Side-chain changes in a minibinder against an HTH marR-type domain-containing protein

Target sequence: MSELPVVNQPPHRCGALLDHVTRRIRLRSESVLAPLGLRPRHLVALTVLRDLGGCSQQDLAKTLEMDSTNVVGLLNDLESANLIERRRSPEDRRRHIVELTDVGAKQLVKAEFALAGVEDEVLGALDNGQRETLYNLLYQAAGHAEAAACVESVHIDDC

Starting binder sequence: SQFAELQRRFKEVLDHPSEQKFRDLLAFMRQLIRENARSNPLFARFTREMLAMFEKLFRKYQRKMAAQ

Modelled complex:
């Protein structure tokens, strides 16, 4: 039995709950990717390369919205792990063409399965219908055009 | 589980590819999408995304084999 009303009780704020769930997803995602030798930024780059079938280093930097120094460091990490290859463009020696290796393609698939398991874990209290309802509500709240770009985007920070 | 079986089949095709394994996995993914479209639409969506990517991989495999 409540003897007093709660003065200044805040309304139900979705933002705090969304922040909490998002943080759990992010932290768990980093945890499952670490044994694969991957960080989320690596996964984004590998996804772009798979989708485009290879591209110039400059085009990759634009797609990832990274400056040239940061993209070089990212590509050095991926190349040292044999996940990508770089070669000079025949059209311009100062440009590099970046392609996903067979090892990189396999590692990306492993990462995609590991990440799919993260949502099952974090949202485990929700049944399948409730998860679909949540997805549709978030899609609606984000604006359909923006939500579609976000779901398919490789620019995690833009979401 | 369907998720674990899908993961196992993907690993097998990627590690030890053959045309038959590619075709079998494509058929399995199409079956999973149909079976889960109503009851587990997020899993069906995940599977559909993997299917689209895998079809591209299969075409690359076929081109590689034709060139040998």
């Amino acid at each position: 039995m409540s003897e007093l009303p709660v003065v200044n009780q805040p309304p139900h704020r979705c933002g705090a709950l969304l922040d909490h769930v998002t943080r759990r997803i992010r932290l768990r995602s980093e945890s499952v990717l670490a044994p694969l030798g991957l960080r989320p930024r690596h996964l984004v780059a590998l996804t772009v390369l798979r989708d485009l079938g290879g591209c110039s280093q400059q085009d990759l930097a634009k797609t990832l919205e990274m400056d040239s120094t940061n993209v070089v460091g990212l590509l050095n990490d991926l190349e040292s792990a044999n996940l990508i290859e770089r070669r000079r463009s025949p059209e311009d020696r100062r440009r590099h063409i970046v392609e996903l290796t067979d090892v990189g393609a396999k590692q990306l698939v492993k990462a995609e399965f590991a990440l799919a398991g993260v949502e099952d874990e974090v949202l485990g209290a929700l049944d399948n219908g409730q998860r679909e309802t949540l997805y549709n509500l978030l899609y609606q709240a984000a604006g359909h055009a923006e939500a579609a770009a976000c779901v398919e985007s490789v620019h995690i920070d833009d979401c | 589980s369907q998720f674990a079986e899908l993961q196992r089949r993907f690993k097998e095709v990627l590690d030890h590819p053959s045309e038959q394994k590619f075709r079998d996995l494509l058929a399995f993914m199409r079956q999973l999408i149909r079976e889960n479209a109503r009851s587990n639409p997020l899993f069906a969506r995940f599977t559909r995304e993997m299917l689209a990517m895998f079809e591209k991989l299969f075409r690359k495999y076929q081109r590689k084999m034709a060139a040998q």

The site lay on helices of the target, an HTH marR-type domain-containing protein. Binder helices 1 and 3 met a nonpolar patch formed by target Val109, Phe113 and Ala116, with target Arg50 at its edge. The beginning of helix 3 and the preceding loop reached target Asn128, Arg131, Glu132 and Tyr135. Below, residues numbered above 68 belong to the target, and the others to the binder unless stated. All structures and changes in binding were predicted, and none was measured. Each mutant was made from and compared with the working design, the best so far.

1. Pro41→Arg + Met50→Phe altered helix 3, where the proline touched Glu132 and the methionine Phe113. Predicted affinity decreased sharply. No reliable binding pose emerged, so contacts could not show which change was responsible.

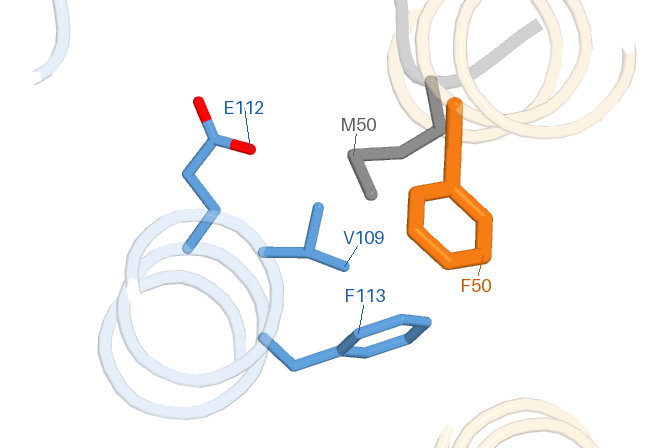
Met50→Phe beside target Val109, Glu112 and Phe113, with the old side chain gray, the new one orange and target residues blue. In every panel, a dashed line is a polar contact in that particular model; the discussion ignores those that don't recur across predictions.

2. Gln7→Glu + Lys11→Tyr changed helix 1, where Gln7 lay against Phe113 and Lys11 had no lasting target contact. The modelled interface improved, and this became the working design. Glu7 still met Phe113, Tyr11 rested on Lys110, and Lys56 gained a salt bridge to target Asp51. A less positive helix may have suited the neighbourhood of Lys110.

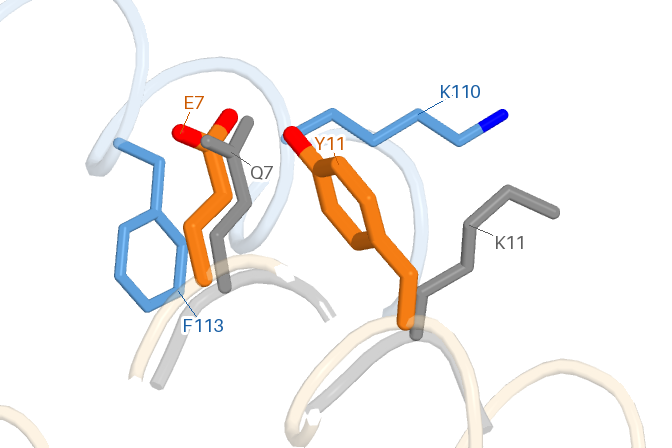
Gln7→Glu + Lys11→Tyr with target Lys110 and Phe113.

3. Phe3→Arg + Leu6→Gly replaced two helix 1 residues touching Phe113, with Phe3 also reaching Ala116. The mutant was far inferior by the score. It could not be placed with confidence. Nonpolar cover for Phe113 was probably lost, and glycine may have loosened the helix.

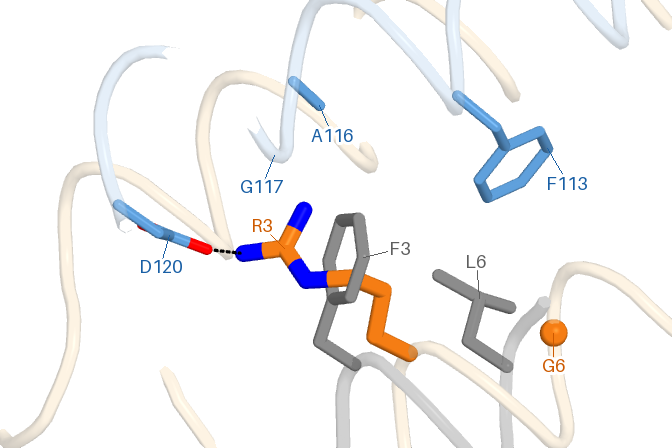
Phe3→Arg + Leu6→Gly near target Phe113, Ala116, Gly117 and Asp120.

4. Phe10→Ala + Met53→Ile involved both contact helices. Phe10 had touched Val109 and Phe113, and Met53 had touched target Arg50, Val109 and Glu112. Predicted affinity increased greatly, and both changes were carried forward. Ala10 retained only Phe113, and Ile53 only target Arg50, while the Lys56 salt bridge disappeared. However, Tyr11 now reached Phe113 and hydrogen-bonded to the Lys110 backbone, and Asp15 formed a salt bridge with Lys110. The shorter side chains plausibly let helix 1 settle closer.

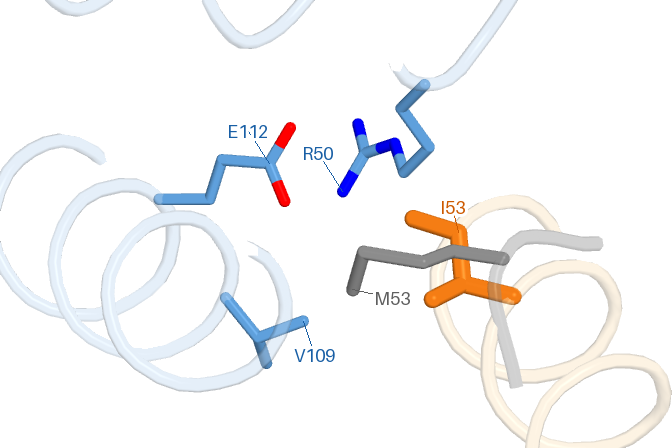
Met53→Ile with target Arg50, Val109 and Glu112.

5. Glu7→Met + Ala10→Phe changed two helix 1 neighbours of Phe113. The modelled interface deteriorated severely, leaving no dependable pose. The ring may have obstructed the new seating of helix 1, although earlier designs had accommodated it and Met7 could have contributed.

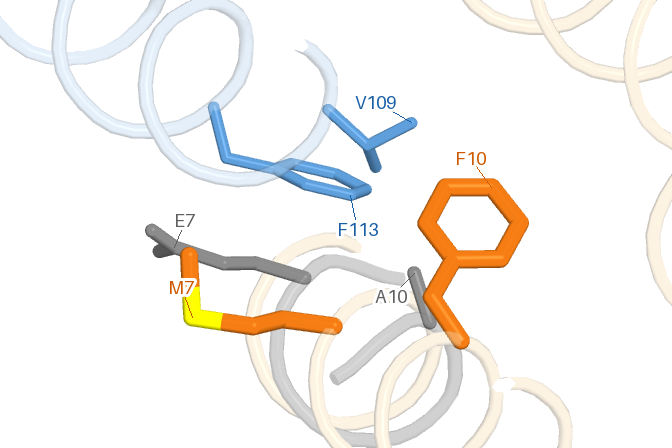
Glu7→Met + Ala10→Phe beside target Val109 and Phe113.

6. Leu14→Val + Ile53→Val shortened a helix 1 residue touching Lys106 and Val109 and a helix 3 residue touching target Arg50. Predicted affinity was essentially unchanged, and the working design stood. Both valines kept those contacts, suggesting that smaller aliphatic groups sufficed, though Arg45 lost a hydrogen bond to Tyr135.

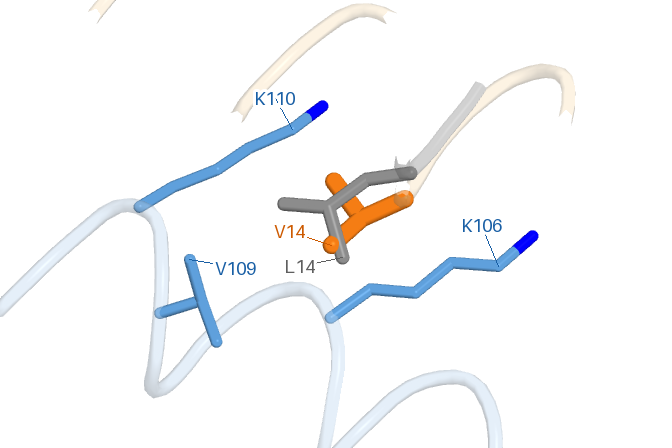
Leu14→Val with target Lys106, Val109 and Lys110.

7. Arg38→Leu + Phe46→Val replaced a loop residue without a regular target partner and a helix 3 ring lying on Phe113 and Ala116. A large decrease in predicted affinity followed. Leu38 also found no partner, and Val46 only grazed Ala116. Valine was probably too short to fill the ring's place.

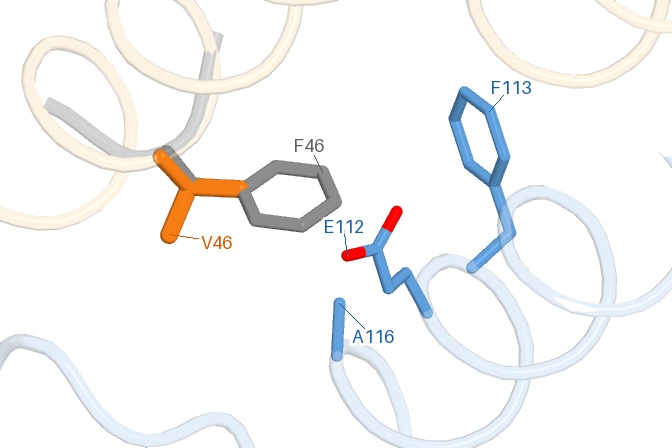
Phe46→Val near target Glu112, Phe113 and Ala116.

8. Phe3→Ile + Leu6→Ile introduced β-branched residues into helix 1, where Phe3 covered Phe113, Ala116 and Gly117, and Leu6 met Phe113. By the score, the mutant was much inferior. Ile6 kept its contact, but Ile3 merely brushed Phe113 and Asp120. Tyr11 lost its hydrogen bond and Phe113 contact, and Asp15 its bridge to Lys110. Hydrophobicity alone seemed insufficient, perhaps because the flat ring helped position the helix.

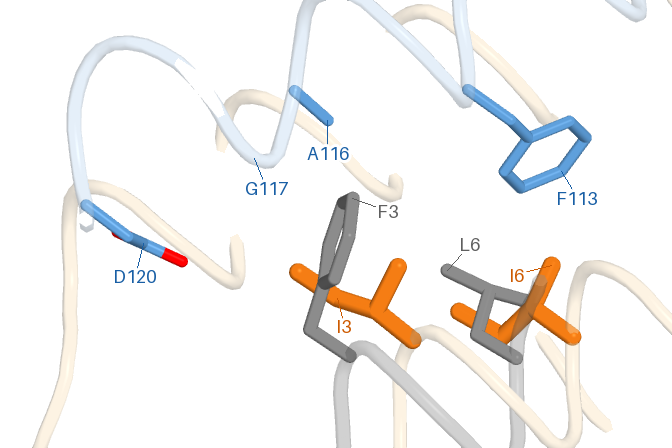
Phe3→Ile + Leu6→Ile with target Phe113, Ala116, Gly117 and Asp120.

9. Ala10→Lys + Leu42→Ile altered the alanine beside Phe113 and a helix 3 leucine touching Arg131, Glu132 and Tyr135. Predicted affinity decreased steeply, and the pose was uncertain. A long, charged residue may have fitted poorly against Phe113, but the effect of Ile42 could not be separated.

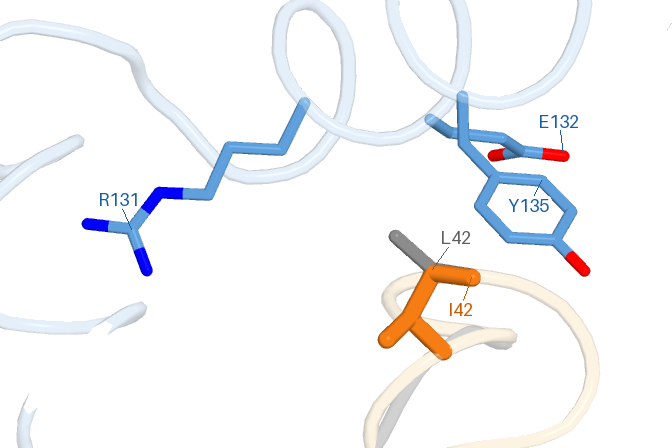
Leu42→Ile, laid onto the earlier design's pose, with target Arg131, Glu132 and Tyr135.

10. Glu7→Asp + Arg38→Glu shortened a side chain touching Phe113 and reversed a loop charge that had no steady target contact. The mutant was about level by the score and was not kept. Asp7 still met Phe113, Glu38 remained free, and Asn40 gained a hydrogen bond to Asn128. That gain may have offset the loss of the Tyr11–Phe113 and Leu42–Arg131 contacts and the Arg45–Tyr135 hydrogen bond.

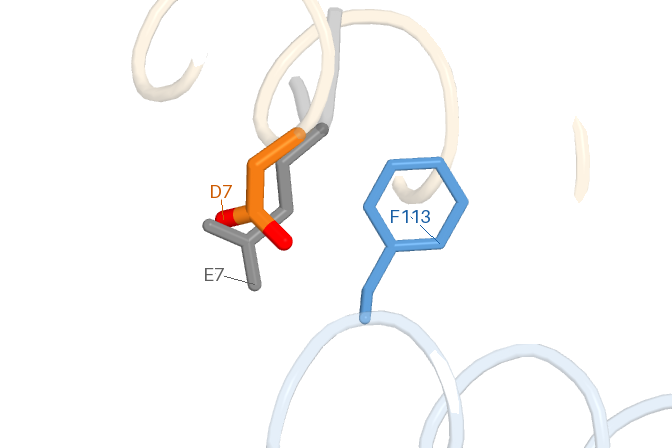
Glu7→Asp beside target Phe113.

11. Ala10→Trp + Leu14→Tyr put aromatic rings on helix 1, where alanine had met Phe113 and leucine Lys106 and Val109. The modelled interface deteriorated greatly. Trp10 reached Val109 and Phe113, while Tyr14 retained only Lys106. The interactions that Tyr11 and Asp15 had gained in mutant 4 vanished, suggesting that the added bulk displaced the helix.

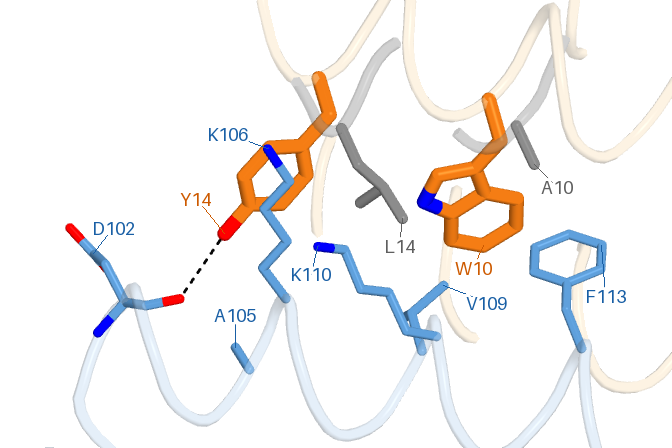
Ala10→Trp + Leu14→Tyr among target residues including Lys106, Val109, Lys110 and Phe113.

12. Leu6→Asn + Tyr11→Ile replaced two residues touching Phe113, of which the tyrosine also lay against Lys110 and bonded to its backbone. Predicted affinity hardly moved, and neither change was retained. Asn6 still met Phe113, Ile11 touched Lys110 without the hydrogen bond, and Phe46 gained contact with Glu112. Neither original side chain appeared essential.

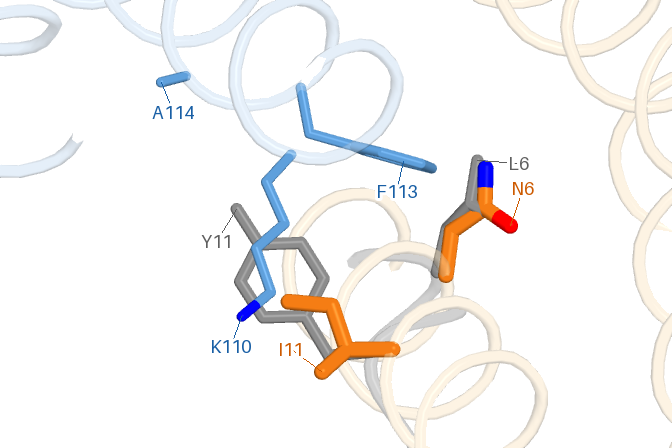
Leu6→Asn + Tyr11→Ile with target Lys110, Phe113 and Ala114.

13. Asp15→Ala + Lys60→Thr changed residues on helices 1 and 3 that formed salt bridges with Lys110 and Asp102, respectively. The mutant was inferior by the score. Neither new residue held a target contact, so at least one charge pair was probably useful.

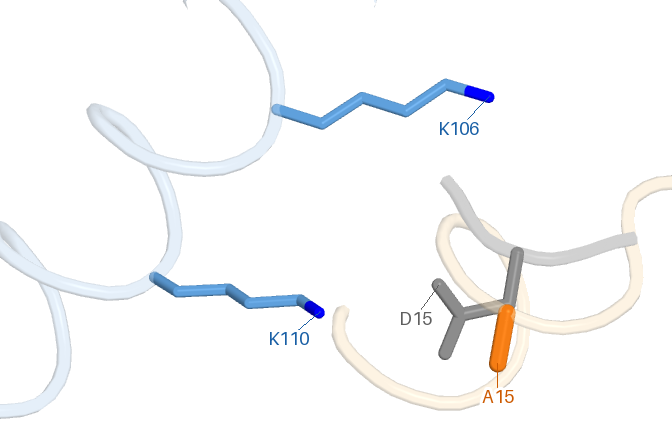
Asp15→Ala near target Lys106 and Lys110.

14. Tyr11→Ile + Met50→Gln replaced the tyrosine engaging Lys110 and Phe113 and the helix 3 methionine lying against Glu112 and Phe113. The modelled interface was comparable, leaving the working design in place. Ile11 kept only its side-on contact with Lys110, Gln50 hydrogen-bonded to Glu112 while still touching Phe113, and Phe46 also reached Glu112. The gains may have balanced the losses.

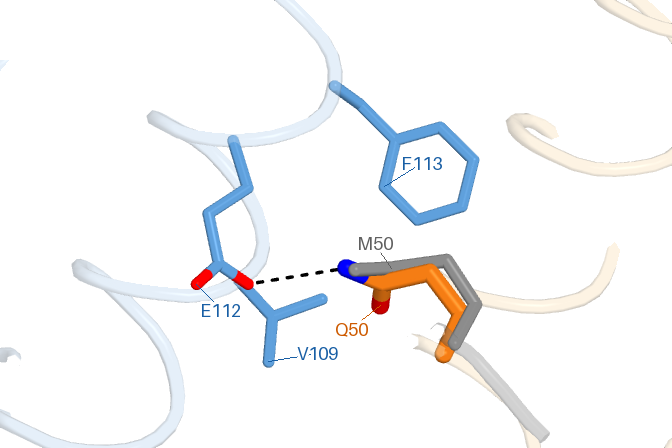
Met50→Gln with target Val109, Glu112 and Phe113.

15. Glu7→Gln + Met50→Gln placed amides at two positions touching Phe113, the second of which also met Glu112. Predicted affinity increased, and the mutant became the working design. Both glutamines kept contact with Phe113, and hydrogen bonds joined Gln50 to Glu112 and Asn40 to Asn128. Glutamine plausibly suited a boundary between an aromatic ring and a carboxylate, although neither change was tested alone.

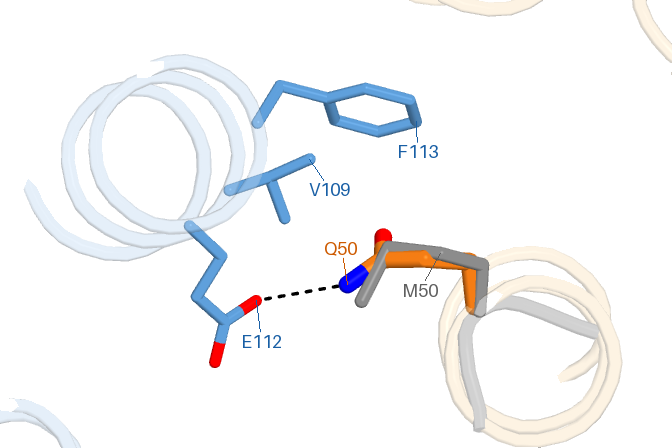
Met50→Gln beside target Val109, Glu112 and Phe113.

16. Tyr11→Asp + Arg38→Gly removed the ring beside Lys110 and Phe113 and a loop side chain with no persistent target partner. The score showed little difference, and the changes were not adopted. Asp11 only skimmed Lys110, and Gly38 made no lasting contact. The tyrosine's hydrogen bond again seemed dispensable.

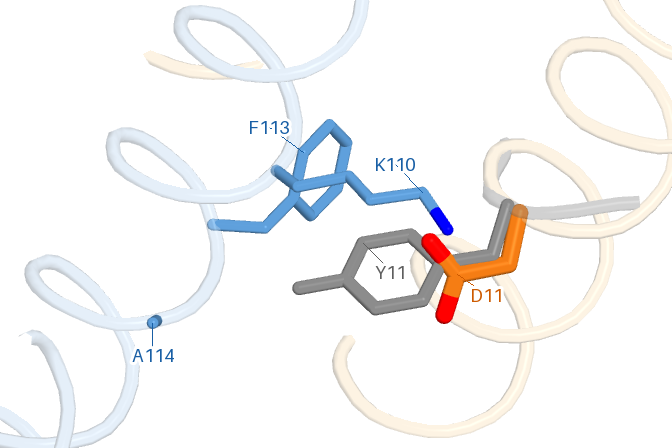
Tyr11→Asp with target Lys110, Phe113 and Ala114.

17. Tyr11→Val + Lys60→Arg changed the same tyrosine and the lysine paired with Asp102. Predicted affinity stayed about the same, and the working design was retained. Val11 scarcely reached Lys110, while Arg60 preserved the salt bridge, suggesting that either positive side chain could serve.

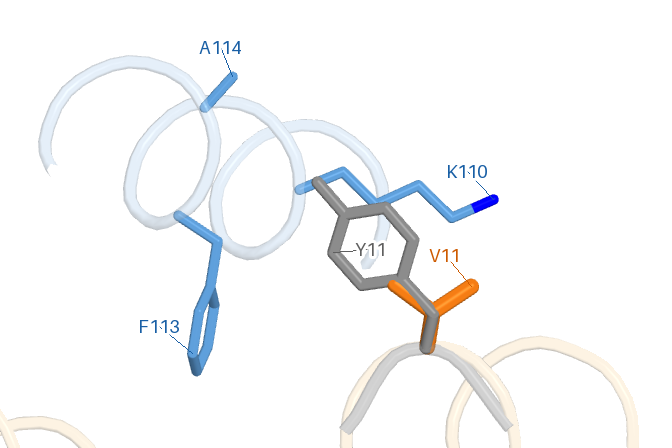
Tyr11→Val near target Lys110, Phe113 and Ala114.

18. Phe46→Tyr + Ile53→Gln added polar groups to helix 3, where Phe46 touched Phe113 and Ala116, and Ile53 touched target Arg50. The modelled interface deteriorated sharply. Tyr46 kept the ring's contacts, Gln53 hydrogen-bonded to target Arg50 and Glu112, and Phe54 reached Phe113, but Gln50 lost its bond to Glu112. These contacts did not readily explain so large a decline; burying polar groups may have been costly.

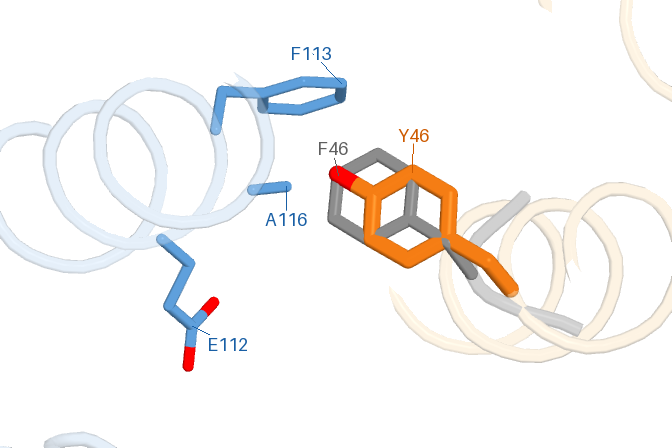
Phe46→Tyr with target Glu112, Phe113 and Ala116.

The best design overall was mutant 15, which was far superior to the start by the score and had a confidently predicted interface. It carried Phe10→Ala + Lys11→Tyr + Met50→Gln + Met53→Ile, position 7 having returned to glutamine.

Final binder sequence: SQFAELQRRAYEVLDHPSEQKFRDLLAFMRQLIRENARSNPLFARFTREQLAIFEKLFRKYQRKMAAQ

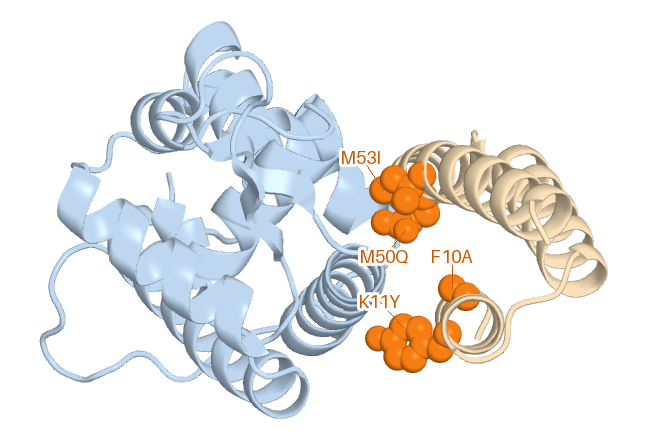
The final complex, with the target pale blue, the binder pale orange and side chains differing from the start as orange spheres.

The predictions favored a binder that enclosed target Phe113, with phenylalanines at positions 3 and 46 and a small residue, alanine, at 10. Around this core they favored glutamine at 50 for Glu112, and aliphatic residues at 14 for Val109 and at 53 for target Arg50. At the rim they favored aspartate at 15 for Lys106 and Lys110, and lysine or arginine at 60 for Asp102. Asn40, Pro41 and Leu42 extended the interface to Asn128, Glu132 and Tyr135, while positions 7, 11 and 38 tolerated several side chains.

Mutants were disfavored when they put bulk at position 10, replaced Phe3, Phe46, Pro41 or Leu42, or removed the charges at both 15 and 60. Because every mutant paired two changes, these preferences for individual positions remained inferences.